# Minibinder design against a CobB/CobQ-like glutamine amidotransferase domain

The target was a CobB/CobQ-like glutamine amidotransferase domain-containing protein from Actinomycetes.

Target sequence: MIGGGFPEVYAPELSANEPLRAAVAGLAASGAPIAAECAGLLYLAHSLDGEPMCGVLAAKARMSERLTLGYREAVAVSDTSLAAAGTRVRGHEFHRTTIVPGAGPEPAWGLVHPERRTEGFAQGDVHASYLHVHWASVPGAAARFVDRCASPAG

Starting binder sequence: GIVTVRVRDGDREVELPVAEEYAETIRLLDRAFFERERRRGGRPLSPRERRRRRAFRRIFRLAEQPMSPERAAELLSSIIIGAPPAAADAANQ

This is the structural model for those sequences.
Amino acid sequence: MIGGGFPEVYAPELSANEPLRAAVAGLAASGAPIAAECAGLLYLAHSLDGEPMCGVLAAKARMSERLTLGYREAVAVSDTSLAAAGTRVRGHEFHRTTIVPGAGPEPAWGLVHPERRTEGFAQGDVHASYLHVHWASVPGAAARFVDRCASPAG
Amino acid sequence: GIVTVRVRDGDREVELPVAEEYAETIRLLDRAFFERERRRGGRPLSPRERRRRRAFRRIFRLAEQPMSPERAAELLSSIIIGAPPAAADAANQ
Repeated sequence: MIGGGFPEVYAPELSANEPLRAAVAGLAASGAPIAAECAGLLYLAHSLDGEPMCGVLAAKARMSERLTLGYREAVAVSDTSLAAAGTRVRGHEFHRTTIVPGAGPEPAWGLVHPERRTEGFAQGDVHASYLHVHWASVPGAAARFVDRCASPAG
Repeated sequence: GIVTVRVRDGDREVELPVAEEYAETIRLLDRAFFERERRRGGRPLSPRERRRRRAFRRIFRLAEQPMSPERAAELLSSIIIGAPPAAADAANQ
């Protein structure tokens, strides 16, 4: 039995709540900073297992039979709402999904361990990835994110 | 599991159900928002900021249906949305 942490169990419920999907998409379109991890990434996608999601990201997710579980070392490859370029973080992935494409034109992260690849999405002030990062371990992340809530829209 | 985190919403504290793995991040963000509002010195929210706050608060209401409170907490913990707190509005009145 997959517990409540696996979005595929709830994809129809998430999709059926169109007002919620529209509200989240509207905030993203307004330029609000948004940071999404794992389940949050899937919710911002175009679809999950064919069920419409928020449509913030041009990416389609689906259930996978392979469990992805592991520690990761990553670097911010550009300035994002979460981190300055060059910031290194550690985190983990724990999911049974795939998303295609797996990274946007501007990725959330450059993964450097165990393999070198890009992952996730950084578009505007939206930052979305599979990587679960403990924010307290990223210098200044909370202050940076909060400052973006007001600064560029000024 | 799901834990309860107390966060500020304007002049009041509210209890927020969050996935345990996000509890420290939510507390960190709450402190960061509080410090930013202190630095602002009570400046009024713009109409755009007020719309964002209203939209953000509406999200919590919308997430309670039709999913269980536990699933709603897990989803909303995984999506952190930057919206100004109610305290900025109250201070500007």

All structures and binding effects described here were predicted by computation rather than measured.

## Helices 2 and 3 and the adjoining strand

The first candidate, L28T/R52E/L62Y, was computed to be highly unfavorable against the starting design, which served as the reference. It could not be placed reliably on the target. In the reference, binder R52 had rested on target L27 and A32 and hydrogen-bonded to S30 and the backbones of G31 and C149. Glutamate cannot donate such bonds, a plausible cause, although the binder also gave up leucines that had packed against target W135 and L20.

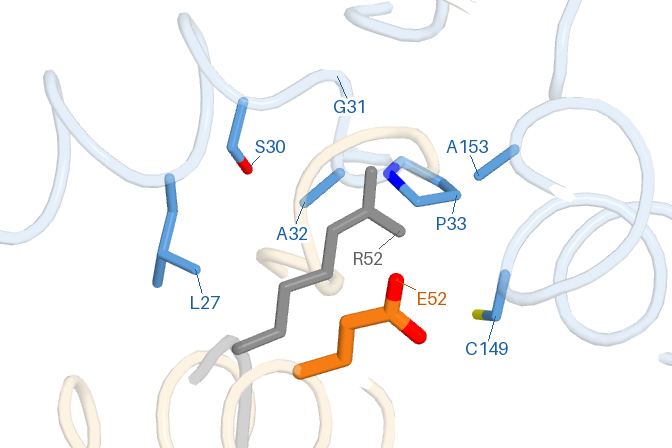
R52E near target L27, S30, G31 and C149, with the variant laid onto the earlier design's pose, the old side chain gray, the new one orange and target residues blue. Here and below, any dashes link polar atoms that lie close in one sampled model; the description keeps to bonds found in a majority of the models.

With T25S/R71K/S78I, predicted affinity was lower, and the binding mode was again uncertain. Binder T25 had touched target W135, and binder R71 had touched target Y10. Binder S78 had sat against target A39, hydrogen-bonding to the backbones of E37 and G40. A branched isoleucine may have crowded that spot, but its effect was not separated from the others.

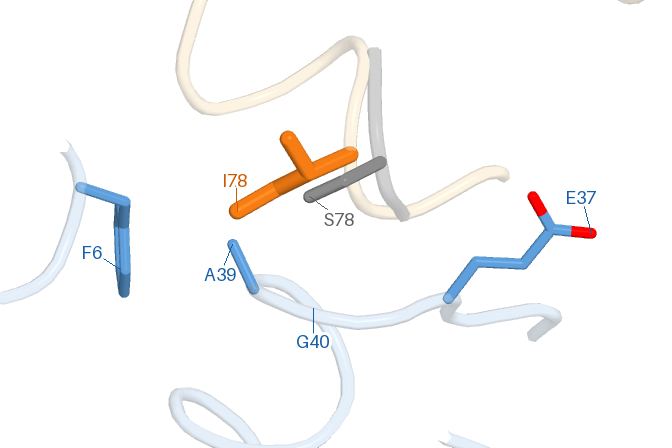
S78I beside target F6, E37, A39 and G40.

L28Q/I59V/M67F weakened the modelled interaction. Binder V59 and F67 kept their predecessors' partners, but Q28 only grazed target W135, A136 and A142, and binder Q65 lost its backbone bond to target N17. A polar amide on a greasy patch was the likeliest culprit, though not a proven one.

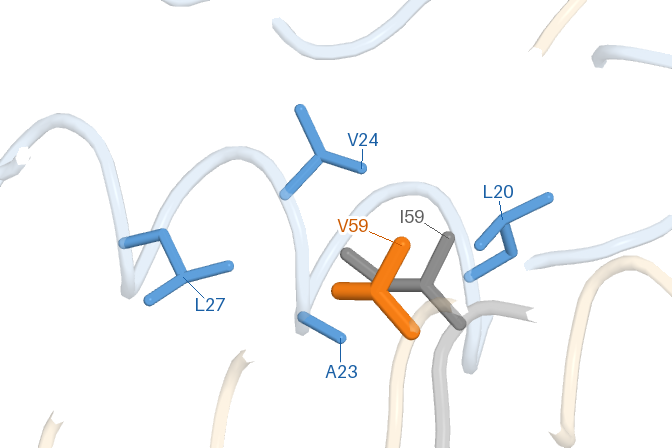
I59V among target L20, A23, V24 and L27.

R52I/I79R was predicted to be damaging and yielded no dependable model of the complex. Isoleucine, like glutamate before it, could not supply the side-chain hydrogen bonds of binder R52. Meanwhile, a charge replaced the binder isoleucine that had lain against target G40 and Y43. Either change could have been responsible.

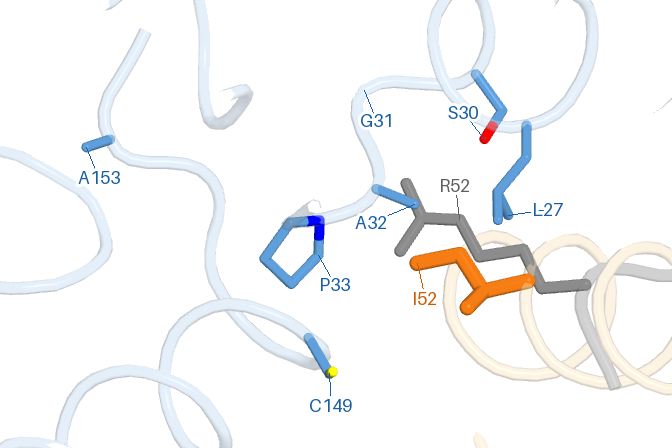
R52I near target L27, S30, G31, A32 and C149.

## The hydrophobic face and the strand edge

E24M/F33L/I59V left predicted affinity about level, so the starting design remained the reference. Binder position 24 was marginal before and after. Binder L33 kept target V146 but no longer reached C149, while V59 held target L20, A23 and V24 without L27. Both sites apparently accepted somewhat smaller hydrophobic side chains.

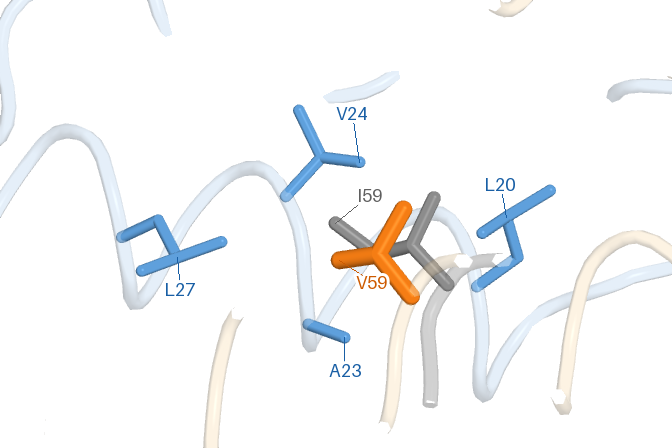
I59V facing target L20, A23, V24 and L27.

E21V/S78A was computed to be unfavorable, even though binder V21, V3 and V5 picked up target H134, F94 and H92, respectively. Binder A78 kept the backbone pairing with target E37 but lost the packing on A39 and the bond to G40. Binder L28 and A55 also came away from target A142 and L27. The new peripheral contacts seemingly did not make up for these losses.

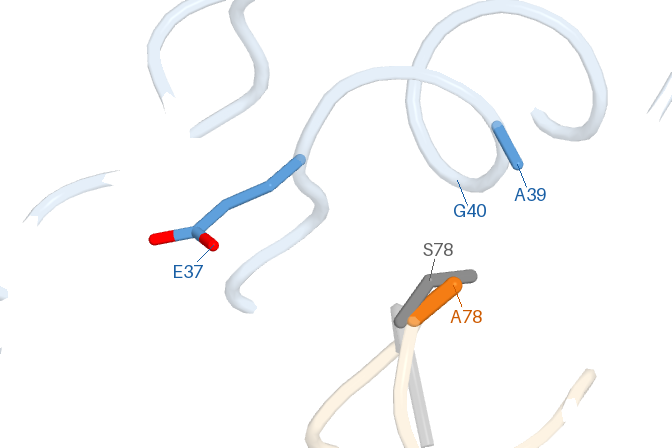
S78A next to target E37, A39 and G40.

The candidate E24A/I59V/S78P was predicted to be tolerated, with no clear gain. Binder A24 made no lasting contact, and V59 this time let go of target L20. Binder P78 lacked the bond to target G40 yet preserved both the E37 pairing and the A39 packing. Taken with the alanine and isoleucine variants, this suggested that a snug fit against A39 mattered more than the serine hydroxyl.

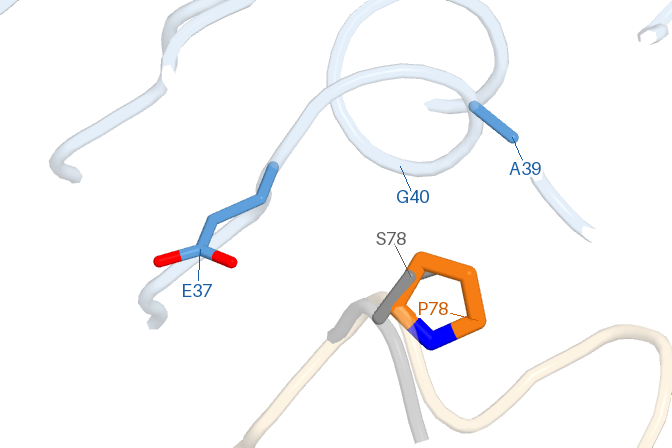
S78P next to target E37, A39 and G40.

## Helix ends and the rim

I26Y/P66Q made the modelled interaction much stronger and became the reference. Binder position 26 stayed off the target, and Q66 lay against target N17 just as proline had. Binder Y22 gained a hydrogen bond to target E37 and binder I80 added packing on target A35, while some hydrophobic contacts elsewhere lapsed. These shifts hardly explained so large a gain. Removing a proline from the end of helix 2, or altering internal packing with tyrosine, may have helped the binder settle.

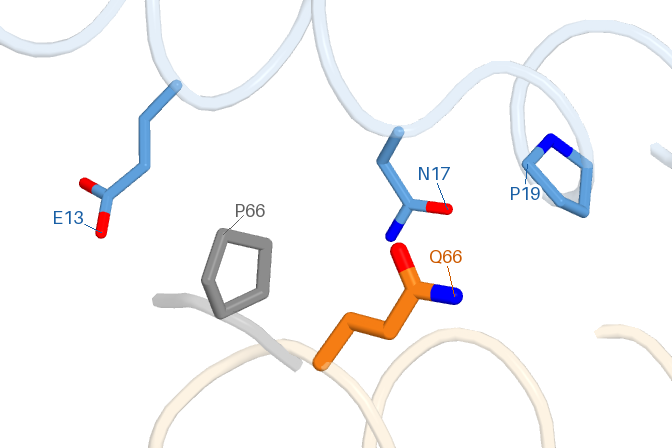
P66Q near target E13, N17 and P19.

F33G/R48E was computed to be roughly neutral and was not kept. Binder G33 retained only a trace of the phenylalanine's contact with target V146, and E48 lost the arginine's contact with target P152. A new salt bridge from binder R36 to target D147 may have compensated, or neither original side chain contributed much.

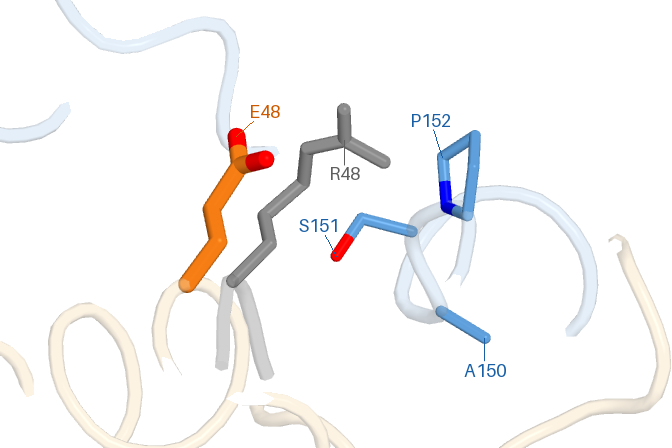
R48E near target A150, S151 and P152.

L16M/R43A/E74A was predicted to be advantageous, and this candidate took over as the reference. Binder positions 16 and 43 had no stable target contact in either form. Position 74 moved from target F6 to G4, where a small, uncharged side chain plausibly suited the glycine-rich loop. Binder R36 shifted from target V146 to C149, which binder P84 now touched as well. No single change could be credited.

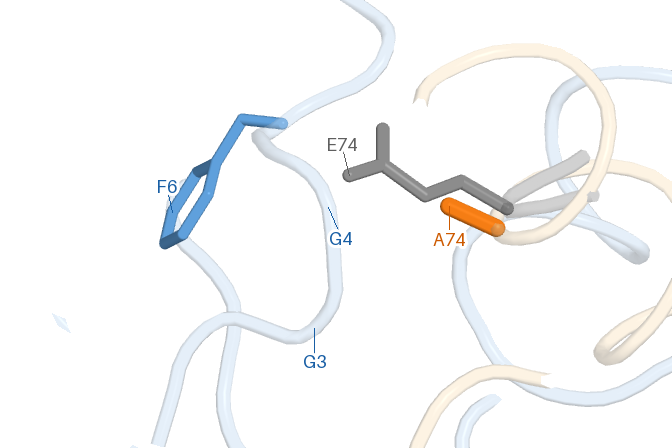
E74A beside target G3, G4 and F6.

## Around the target's C-terminal segment

Predicted affinity fell with E49N/A74N. Binder E49 had packed against target C149 and A150, whereas the shorter asparagine made a hydrogen bond to the C149 backbone instead. Binder N74 only brushed target G3 and G4. Binder R48 also lost its hold on target A150 and P152, and R36 left C149, so a looser grip on the target's tail may have contributed.

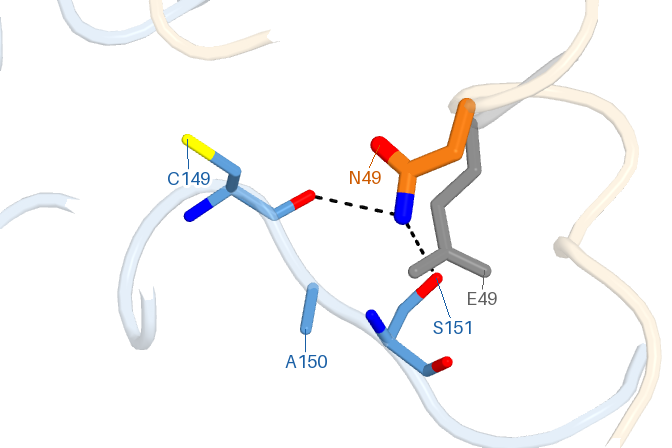
E49N near target C149, A150 and S151.

E35R/R53A was predicted to be severely damaging. Neither binder position touched the target consistently, before or after, so direct contacts offered no explanation. Nearby, binder R36 lost target C149, and binder R48 and R52 lost bonds to the backbones of target A150 and S151. Disturbed charge interactions within the arginine-rich binder were one possible cause.

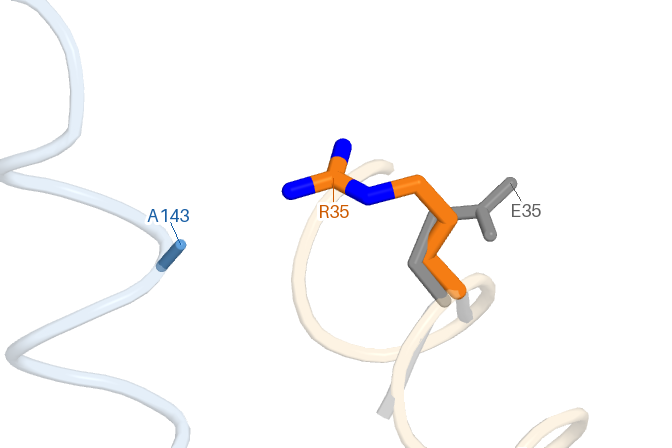
E35R near target A143.

For Q65E/P84A/A88L, the modelled interaction was weaker. Binder positions 65 and 88 remained clear of the target, but A84 lost the contact that proline had made with target C149. Binder R36 left that cysteine too, and R52 exchanged its bond to target S151 for one to G31. The proline ring may have both supplied packing and steadied its loop.

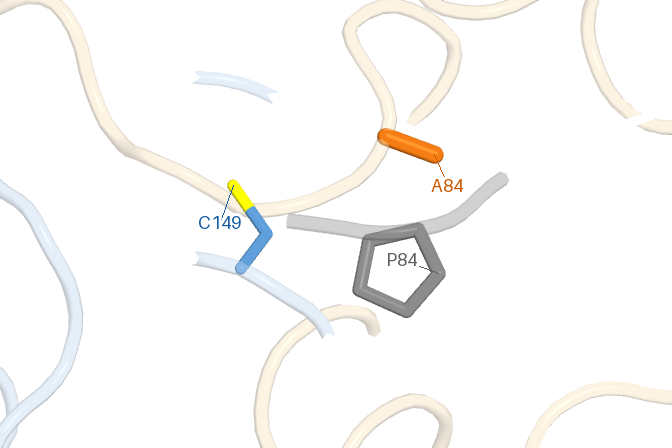
P84A near target C149.

I2V/E35R/R58E gave a far lower predicted affinity. Binder positions 2 and 35 stayed out of contact, and E58 lost the arginine's faint touch on target A23. The bond from binder Y22 to target E37 disappeared, as did the salt bridge from binder R39 to target D147 and the R36 contact with C149. E35R had now appeared in two large predicted setbacks, making it a suspect, although it was never tried alone.

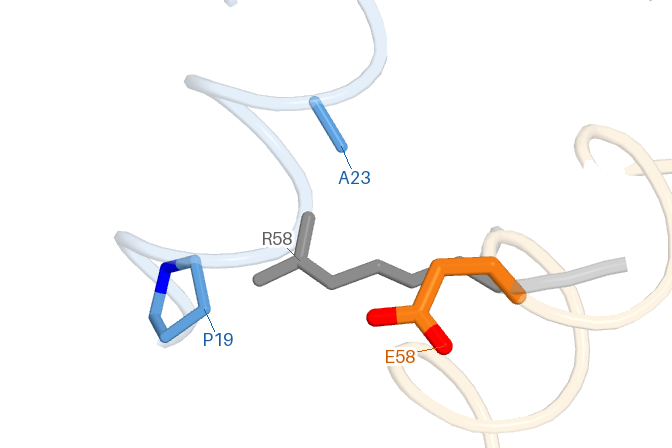
R58E near target P19 and A23.

E24Q/E49L/P84R was computed to be unfavorable. Binder Q24 remained at the fringe of target A136, L49 kept target A150 but not C149, and R84 made no lasting contact. Binder R36 and R52 also lost their links to target C149, and R48 its bond to A150. As with the earlier changes at positions 49 and 84, reduced packing around that cysteine was a reasonable explanation.

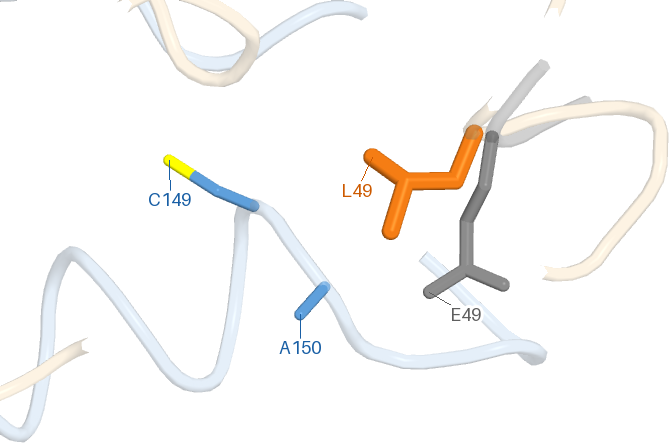
E49L near target C149 and A150.

## What the predictions favored

The best design was the tenth candidate, which carried L16M/I26Y/R43A/P66Q/E74A. Its interface was modelled with confidence, and its predicted affinity was far higher than that of the starting design.

Final binder sequence: GIVTVRVRDGDREVEMPVAEEYAETYRLLDRAFFERERRRGGAPLSPRERRRRRAFRRIFRLAEQQMSPERAAALLSSIIIGAPPAAADAANQ

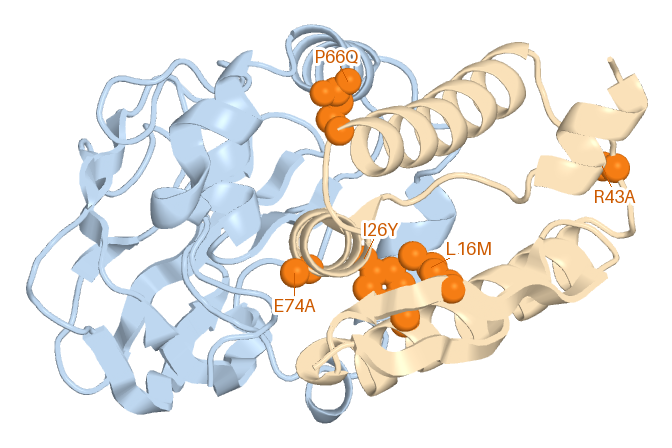
The whole final complex, with the target pale blue, the binder pale orange and the side chains that differ from the start as orange spheres.

The predictions favored a hydrophobic center with polar anchors around it. Binder L28 and I80 covered target W135, I59 and L62 met the target helix bearing L20, and L75 and I79 lay against target Y43. Valine was acceptable at binder position 59, and position 33 was forgiving. Backbone bonds from binder S78, I80 and G82 to target E37, A35 and P33 secured the strand edge, with compact serine or proline fitting at 78.

At the rim, the favored arrangement had binder R52 donating hydrogen bonds to target S30, C149 and S151, with binder R36, E49 and P84 gathered around C149. Alanine at binder position 74 suited the target's glycine-rich loop, and the Y26/Q66 pair accompanied the largest predicted gain despite little direct contact.

Because changes always came in groups, the warnings are inferences. The predictions argued against polar residues at binder position 28, isoleucine or alanine at 78, replacing R52, E49 or P84, and turning E35 into arginine, even though that position made no steady contact with the target.